Side-chain swaps in a minibinder against an HPF/RaiA family protein

The target was an HPF/RaiA family ribosome-associated protein from an unclassified Acidovorax.

Target sequence: MQIFFQSRHPEATAMRDTVDRRVRFVLRRLSAQVPRADIQLADVNGPRGGVDKRCRIELRTDGAGPVVVSSVARDWLTALDEALARAARHVLRVWRRANAARRPSRRLPETGP

Starting binder sequence: QPLEKLSEEEVRELYEILKEPGILSFFKLVASIYNWFSPGFLEFIKEFIENFKGTVSFEEFLKAYRENQ

Here is the predicted structure of the unmutated complex.
Amino acid sequence: MQIFFQSRHPEATAMRDTVDRRVRFVLRRLSAQVPRADIQLADVNGPRGGVDKRCRIELRTDGAGPVVVSSVARDWLTALDEALARAARHVLRVWRRANAARRPSRRLPETGP
Amino acid sequence: QPLEKLSEEEVRELYEILKEPGILSFFKLVASIYNWFSPGFLEFIKEFIENFKGTVSFEEFLKAYRENQ
């Protein structure tokens, strides 16, 4: 799995190694289905403050369309971790759907609450 | 959902990220997605992060993981 990280904010750029480790850890069991991950960190409000750190994740998947998620939080790592959780849940949902198509099931899987 | 077993290499990657800030909330998010961590091991990680900034060797960490799975 290749990981591409992009940010223009010096504080976020300094977190490159942390971003790489967390993305690889969360997606390690999914890497056969996800050859590429693009991670973008941006400050969406600038000096205005508040909830202003955005993480956007785009995952390339084998045989499915891209998974695109984003989260906004007060700090970089919270935005990253929440976006990662959304991305991983989406890939798992797609993978479960693909497995159901190969193995006909008498039950329709629920995506849950 | 059955508890998934991590390889030794995966446990080593986990050990290496423990020094990062906000790592406890990261584990909570991972646990909400995957069934990788028993409640006992999550308690071990919490104690480790709060009280011991890397005073536990990888071998001790791996042993704690295996004993809690």
């Amino acid at each position: 799995m290749q990981i591409f990280f992009q940010s223009r904010h010096p504080e976020a750029t300094a977190m490159r190694d942390t971003v790489d480790r967390r993305v690889r850890f969360v997606l390690r069991r999914l890497s056969a289905q996800v050859p590429r991950a693009d991670i973008q960190l941006a400050d969406v409000n600038g000096p205005r403050g508040g909830v202003d750190k955005r993480c956007r994740i785009e995952l390339r998947t084998d045989g499915a369309g891209p998974v695109v998620v984003s989260s906004v939080a007060r700090d970089w790592l919270t935005a990253l971790d929440e976006a990662l959780a959304r991305a991983a849940r989406h890939v798992l949902r797609v993978w479960r759907r693909a497995n159901a198509a190969r193995r006909p099931s008498r039950r329709l899987p629920e995506t849950g609450p | 959902q059955p508890l998934e077993k991590l390889s030794e290499e995966e446990v080593r990657e986990l050990y290496e990220i423990l020094k990062e800030p906000g790592i406890l909330s990261f584990f909570k998010l991972v646990a909400s997605i995957y069934n990788w961590f028993s409640p006992g091991f999550l308690e071990f990680i919490k104690e480790f992060i709060e009280n011991f900034k890397g005073t536990v060797s990888f071998e001790e960490f791996l042993k704690a993981y295996r004993e809690n799975q």

All structures and outcomes were computed rather than measured, with each effect judged by comparing predicted interfaces.

The first variant carried the binder swap P21E, and predicted binding moved in neither direction. The loop proline had only grazed target R22. Glutamate lay against target T18 and hydrogen-bonded to it, and also made a backbone hydrogen bond with R22. Exposed polar groups are already well served by water, which may explain why the added bonds brought no advantage. The starting design was retained.

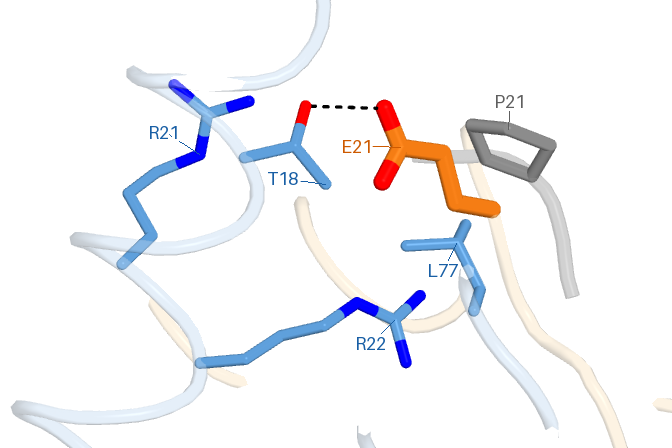
P21E beside target T18, R21, R22 and L77, with the old side chain in gray, the new one in orange and target residues in blue. Each close-up shows one of several predicted models, with close polar atoms joined by dashes; some don't hold up in repeat predictions, and the text doesn't count them.

E13K + S32N was flagged by the prediction for a possible loss of affinity. In the binder's first helix, E13 had formed a salt bridge with target R28, whereas lysine brought a like charge and hardly met that arginine. In the second helix, S32 had hydrogen-bonded to target R89, but asparagine found no lasting partner. Either loss could have mattered, despite a new contact between binder Y34 and target L30. Neither swap was kept.

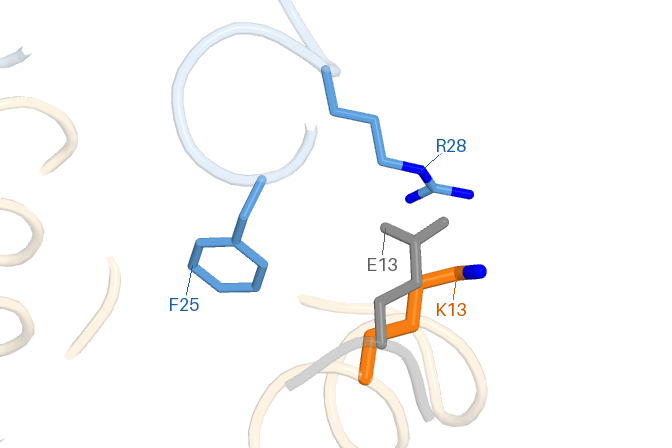
E13K with target F25 and R28.

The S32W variant underperformed the starting design in predicted binding. Tryptophan rested against target R89 in place of the serine's hydrogen bond, and the binder shifted on the target. Aromatic rings often pair well with arginine, but here the bulk or the missing bond apparently cost more than the new contact returned. The swap was dropped.

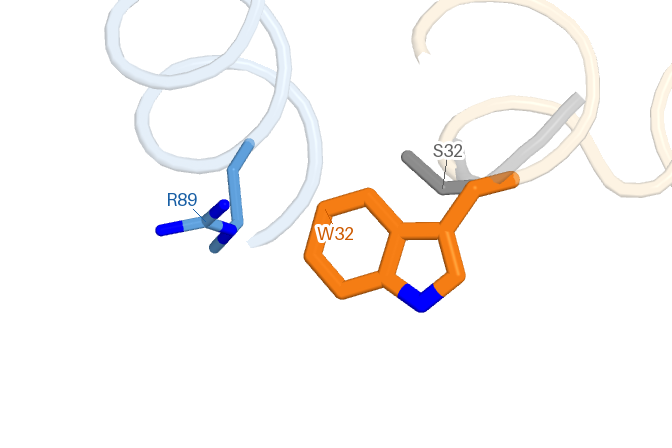
S32W with target R89.

Bearing E13W + E20N, the binder was predicted to bind far less strongly. Binder E13 had paired with target R28, and binder E20 with target R21 and R22. Without these acids the model could not place the binder reliably, so no new contacts could be assigned. Lost charge complementarity with an arginine-rich helix was a plausible cause, though the swaps were not separated. The starting design again stood.

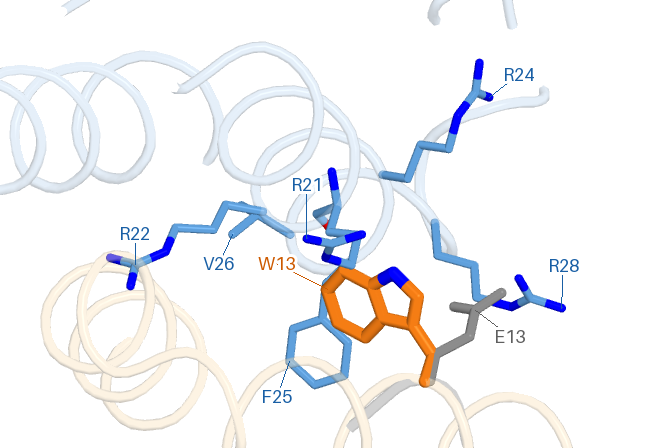
E13W, with the variant laid onto the earlier design's pose, among target R21, R22, R24, F25, V26 and R28.

According to the model, V30L + S32D likely enhanced binding. Valine had touched target F25, and the longer leucine reached V26 as well, covering more of this hydrophobic patch. Aspartate turned the hydrogen bond with target R89 into a salt bridge, supplying a charge that asparagine and tryptophan had lacked. Contacts near the binder's amino terminus also rearranged. Both swaps made chemical sense, but neither could be credited alone. This variant became the best design so far.

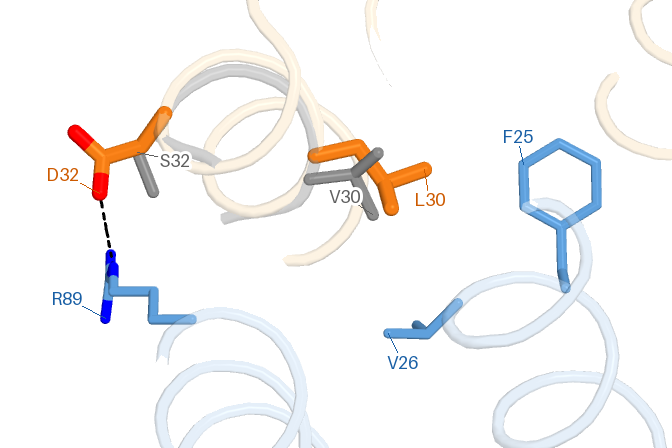
V30L + S32D with target F25, V26 and R89.

As a result of K5L + I17L + G22N + L29A, predicted affinity was gained. Binder L17 settled against target R21 and F25, where isoleucine had by then only brushed R21, and N22 made a backbone hydrogen bond to target R22 that glycine had not. The other swaps reduced contact: L5 lost the backbone bond to target R29, and A29 scarcely reached target D81 and A85, against which leucine had rested. Binder S25, however, now met target T78 and D81, perhaps because the smaller residue one turn away let it approach. All four swaps were carried forward, their separate shares unknown.

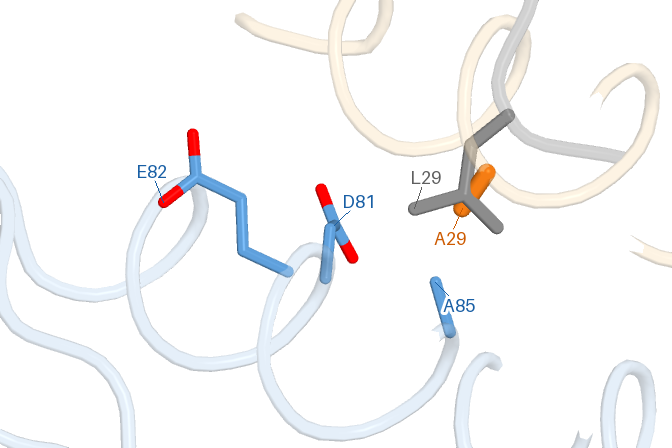
L29A with target D81, E82 and A85.

For E13M + A29D + L30I + W36F, the direction of predicted binding was downward. Methionine spread over target R24, F25 and R28 but gave up the salt bridge to R28. Aspartate made a backbone hydrogen bond to target R89, yet put an acid near target D81, and binder S25 lost its hold on T78 and D81. Isoleucine kept the leucine's partners, while phenylalanine kept target F25 but lost the tryptophan's contact with R29. Poorer charge matching was one possible cause among several, and the set was discarded.

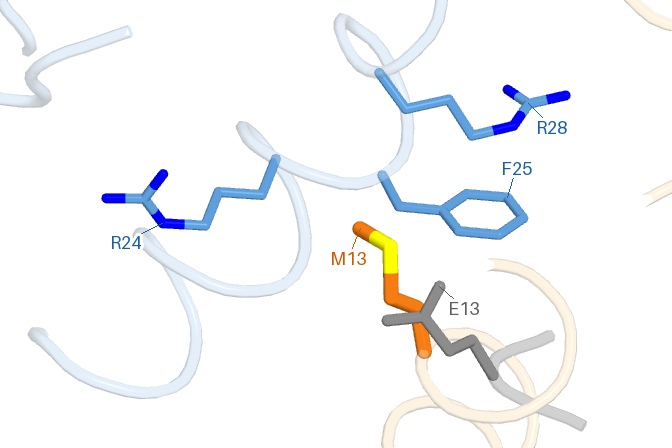
E13M with target R24, F25 and R28.

The prediction flagged E10H + S25R for a possible large loss of affinity. Histidine still lay against target R28, but lacked the glutamate's salt bridges to R28 and R29. Serine had fitted against target T78 and D81 and hydrogen-bonded to the latter. Arginine, despite its complementary charge, did not pair with D81 and only skimmed T78. The binder changed position, which suggested that lost attraction, added bulk or both had unsettled it. Neither swap was retained.

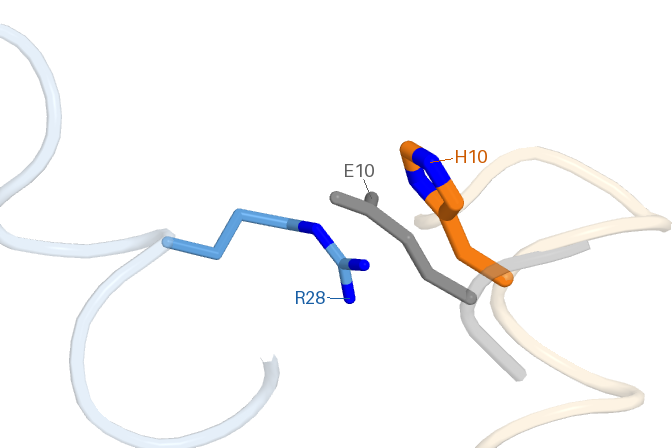
E10H with target R28, the old binder laid onto the new pose.

In predicted binding, the I23A variant outperformed the best design so far. Both isoleucine and alanine made only glancing contact with target R22, so direct contacts did not explain the gain. Elsewhere, binder N22 came to rest on target L77 and binder A29 on target D81, while binder E20 lost its salt bridge to R22. Alanine favors helices and takes little room, so it may have helped the second helix seat itself. I23A was carried forward.

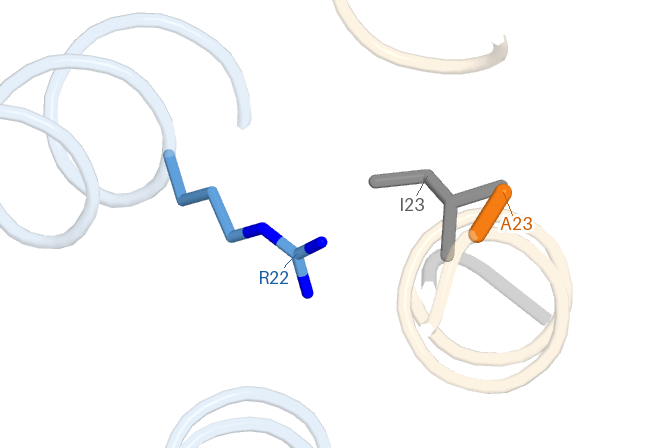
I23A with target R22.

Bearing F26V, the binder was expected to bind with about the same strength. Phenylalanine had lain across target R22, F25 and V26. Valine touched target R22 and D81 and preserved the backbone hydrogen bond to D81, while binder D32 added packing against target R89. The aromatic ring thus seemed dispensable when a smaller hydrophobic group remained and binder L30 was in place. F26 stayed.

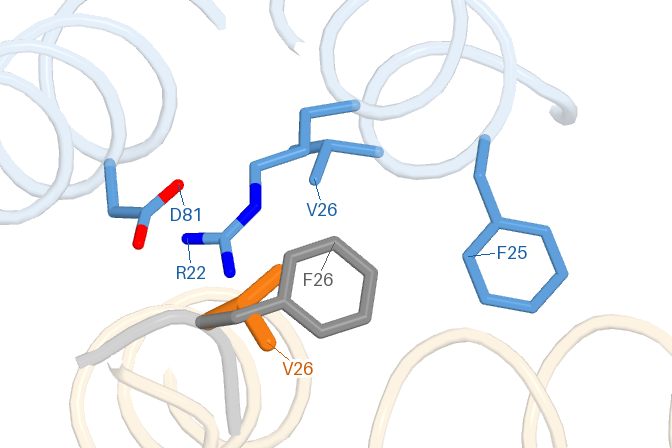
F26V with target R22, F25, V26 and D81.

By the model's account, L5P + F26Y + A29T + L30A likely diminished binding by a wide margin. Proline preserved the backbone bond to target R29 that L5 had by now regained, tyrosine kept the phenylalanine's partners, and threonine met target A85 instead of D81. Alanine at position 30, however, lost the leucine's contact with target F25 and V26. Uncovering this patch was a likely contributor, although binder N22 and S25 also lost contacts and no swap was isolated. The variant was set aside.

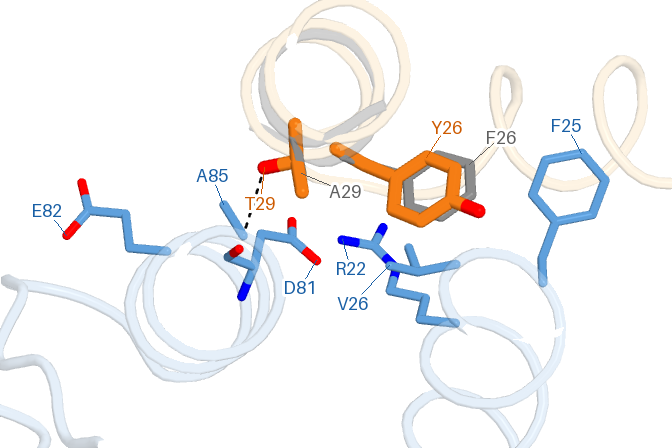
F26Y + A29T with target R22, F25, V26, D81, E82 and A85.

As a result of S25W, modelled affinity was lost. Tryptophan leaned on target T78 and E82, giving up the serine's close fit and hydrogen bond with D81. Binder N22 also lost its hydrogen bonds to target R22 and D75, and binder A29 left D81. Together with the earlier arginine variant, this suggested a site suited to a small polar residue. Serine was kept.

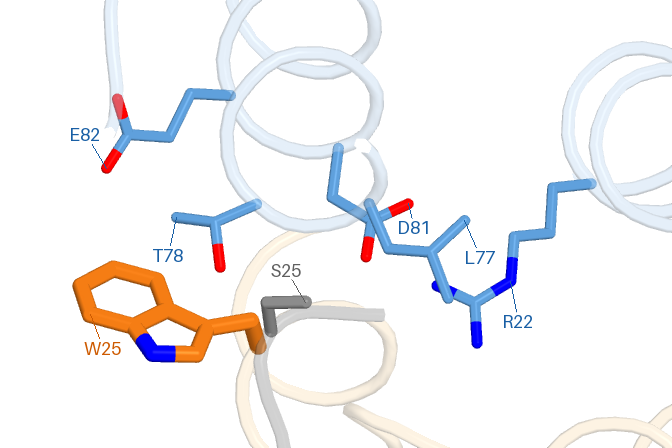
S25W with target R22, L77, T78, D81 and E82.

With N22K + Y34R, computed binding moved downward. Lysine formed a salt bridge with target D75 and stayed against L77, but lacked the asparagine's backbone bond to target R22. Tyrosine had hydrogen-bonded to the backbone of target V26 and rested on V26 and R29, whereas arginine merely brushed target R29 and L30, possibly disfavored by the surrounding positive charge. The new salt bridge evidently did not offset the losses, and both swaps were dropped.

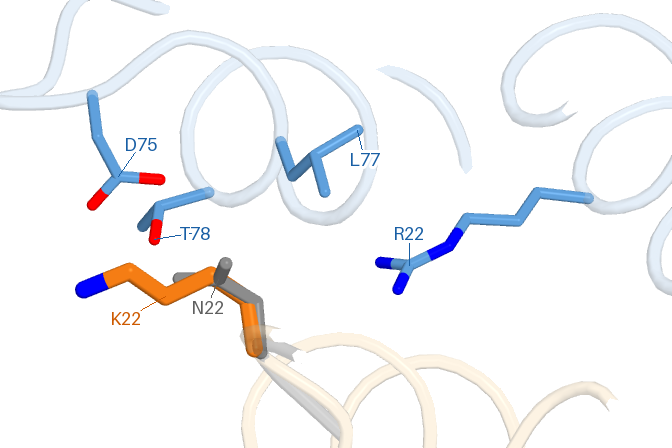
N22K with target R22, D75, L77 and T78.

L5K + L17I + N22Y + L24P drew a predicted flag for possible affinity loss. The reversions at binder positions 5 and 17 preserved their contacts. Tyrosine covered target D75 and L77 without the asparagine's hydrogen bonds to R22 and D75. Position 24 had no stable target partner before or after, but proline might have distorted the second helix, where D32 lost its salt bridge to target R89. None of these swaps was adopted.

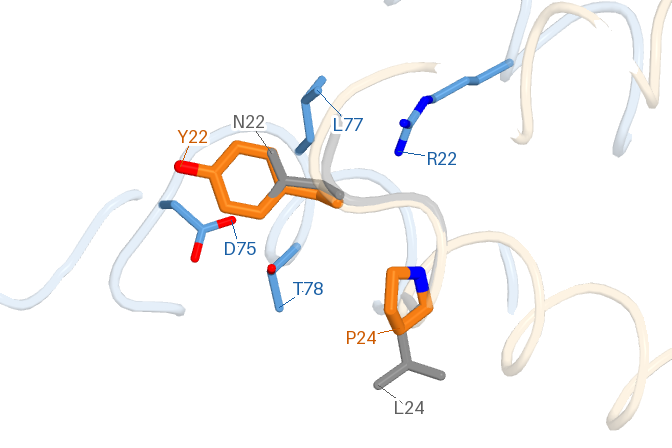
N22Y + L24P with target R22, D75, L77 and T78.

The variant with L5K alone paralleled the best design so far in predicted binding. Leucine and lysine both made a backbone hydrogen bond to target R29, an interaction that need not depend on the side chain. This implied that position 5 had mattered little in the earlier combinations. Leucine remained.

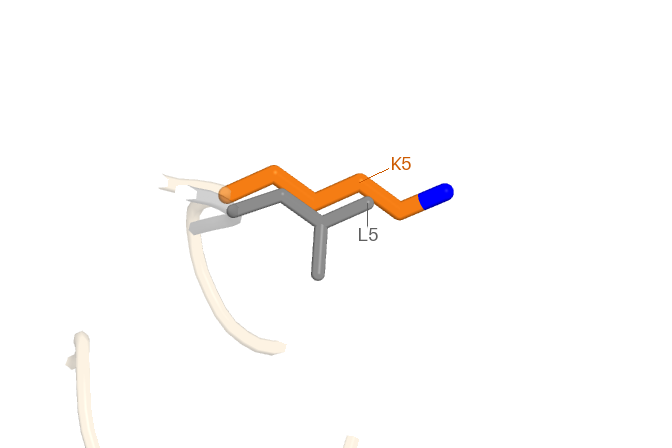
L5K, with no target residue close enough to be drawn.

Bearing P21D, the binder was predicted to bind with essentially unchanged strength. Aspartate kept the backbone hydrogen bond that proline now made to target R22 and added no salt bridge. As with P21E, placing an acid in the general neighborhood of arginines seemed insufficient. Proline was retained.

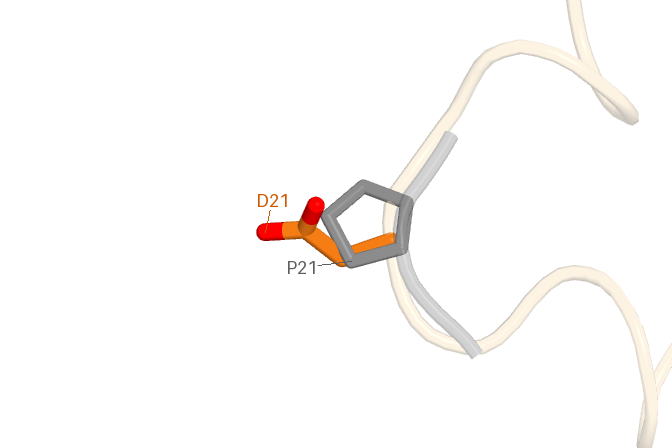
P21D, with no target residue near enough to be shown.

The model indicated that F26G + L30F likely diminished binding greatly. Glycine gave up the contacts with target R22, F25 and V26 and the backbone bond to D81, and may also have loosened the helix. The new phenylalanine at position 30 reached target V26 but not F25, so neither position now covered that ring. The larger residue apparently could not make up for the one removed a turn earlier, and the pair was rejected.

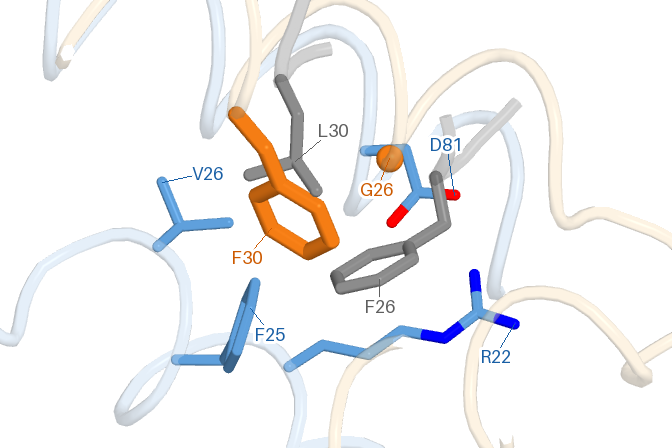
F26G + L30F with target R22, F25, V26 and D81.

The best design overall carried K5L + I17L + G22N + I23A + L29A + V30L + S32D. Its predicted binding was far better than that of the start, and its interface was modelled with confidence.

Final binder sequence: QPLELLSEEEVRELYELLKEPNALSFFKALADIYNWFSPGFLEFIKEFIENFKGTVSFEEFLKAYRENQ

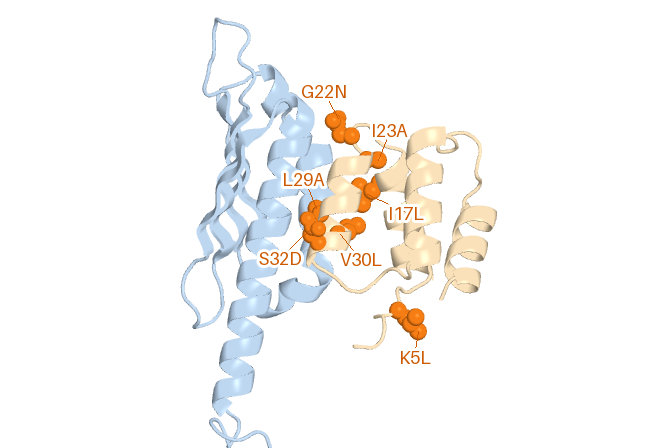
The whole final complex, with the target in pale blue, the binder in pale orange and the side chains that differ from the start as orange spheres.

The predictions favored a binder that covered target F25 and V26 with hydrophobic side chains and met the surrounding arginines with acids. Binder L14, L17, F26, L30, Y34 and W36 supplied the cover, with Y34 also bonding to the target backbone, and binder I33 lay on target A85 and A88. Position 26 tolerated valine, while leucine was the best-supported choice at 30. Binder E10, E13, E20 and D32 paired with target R29, R28, R21 and R89, respectively. Around the start of the binder's second helix, the favored residues were compact: hydrogen-bonding asparagine at 22 and serine at 25, and alanine at 23 and 29. Positions 5 and 21, which made backbone hydrogen bonds, were indifferent to the single swaps tried.

The predictions disfavored tryptophan at binder positions 25 and 32. Less certainly, because these swaps came in groups, they also argued against removing the paired acids, replacing N22 or Y34, and cutting position 26 to glycine or position 30 to alanine.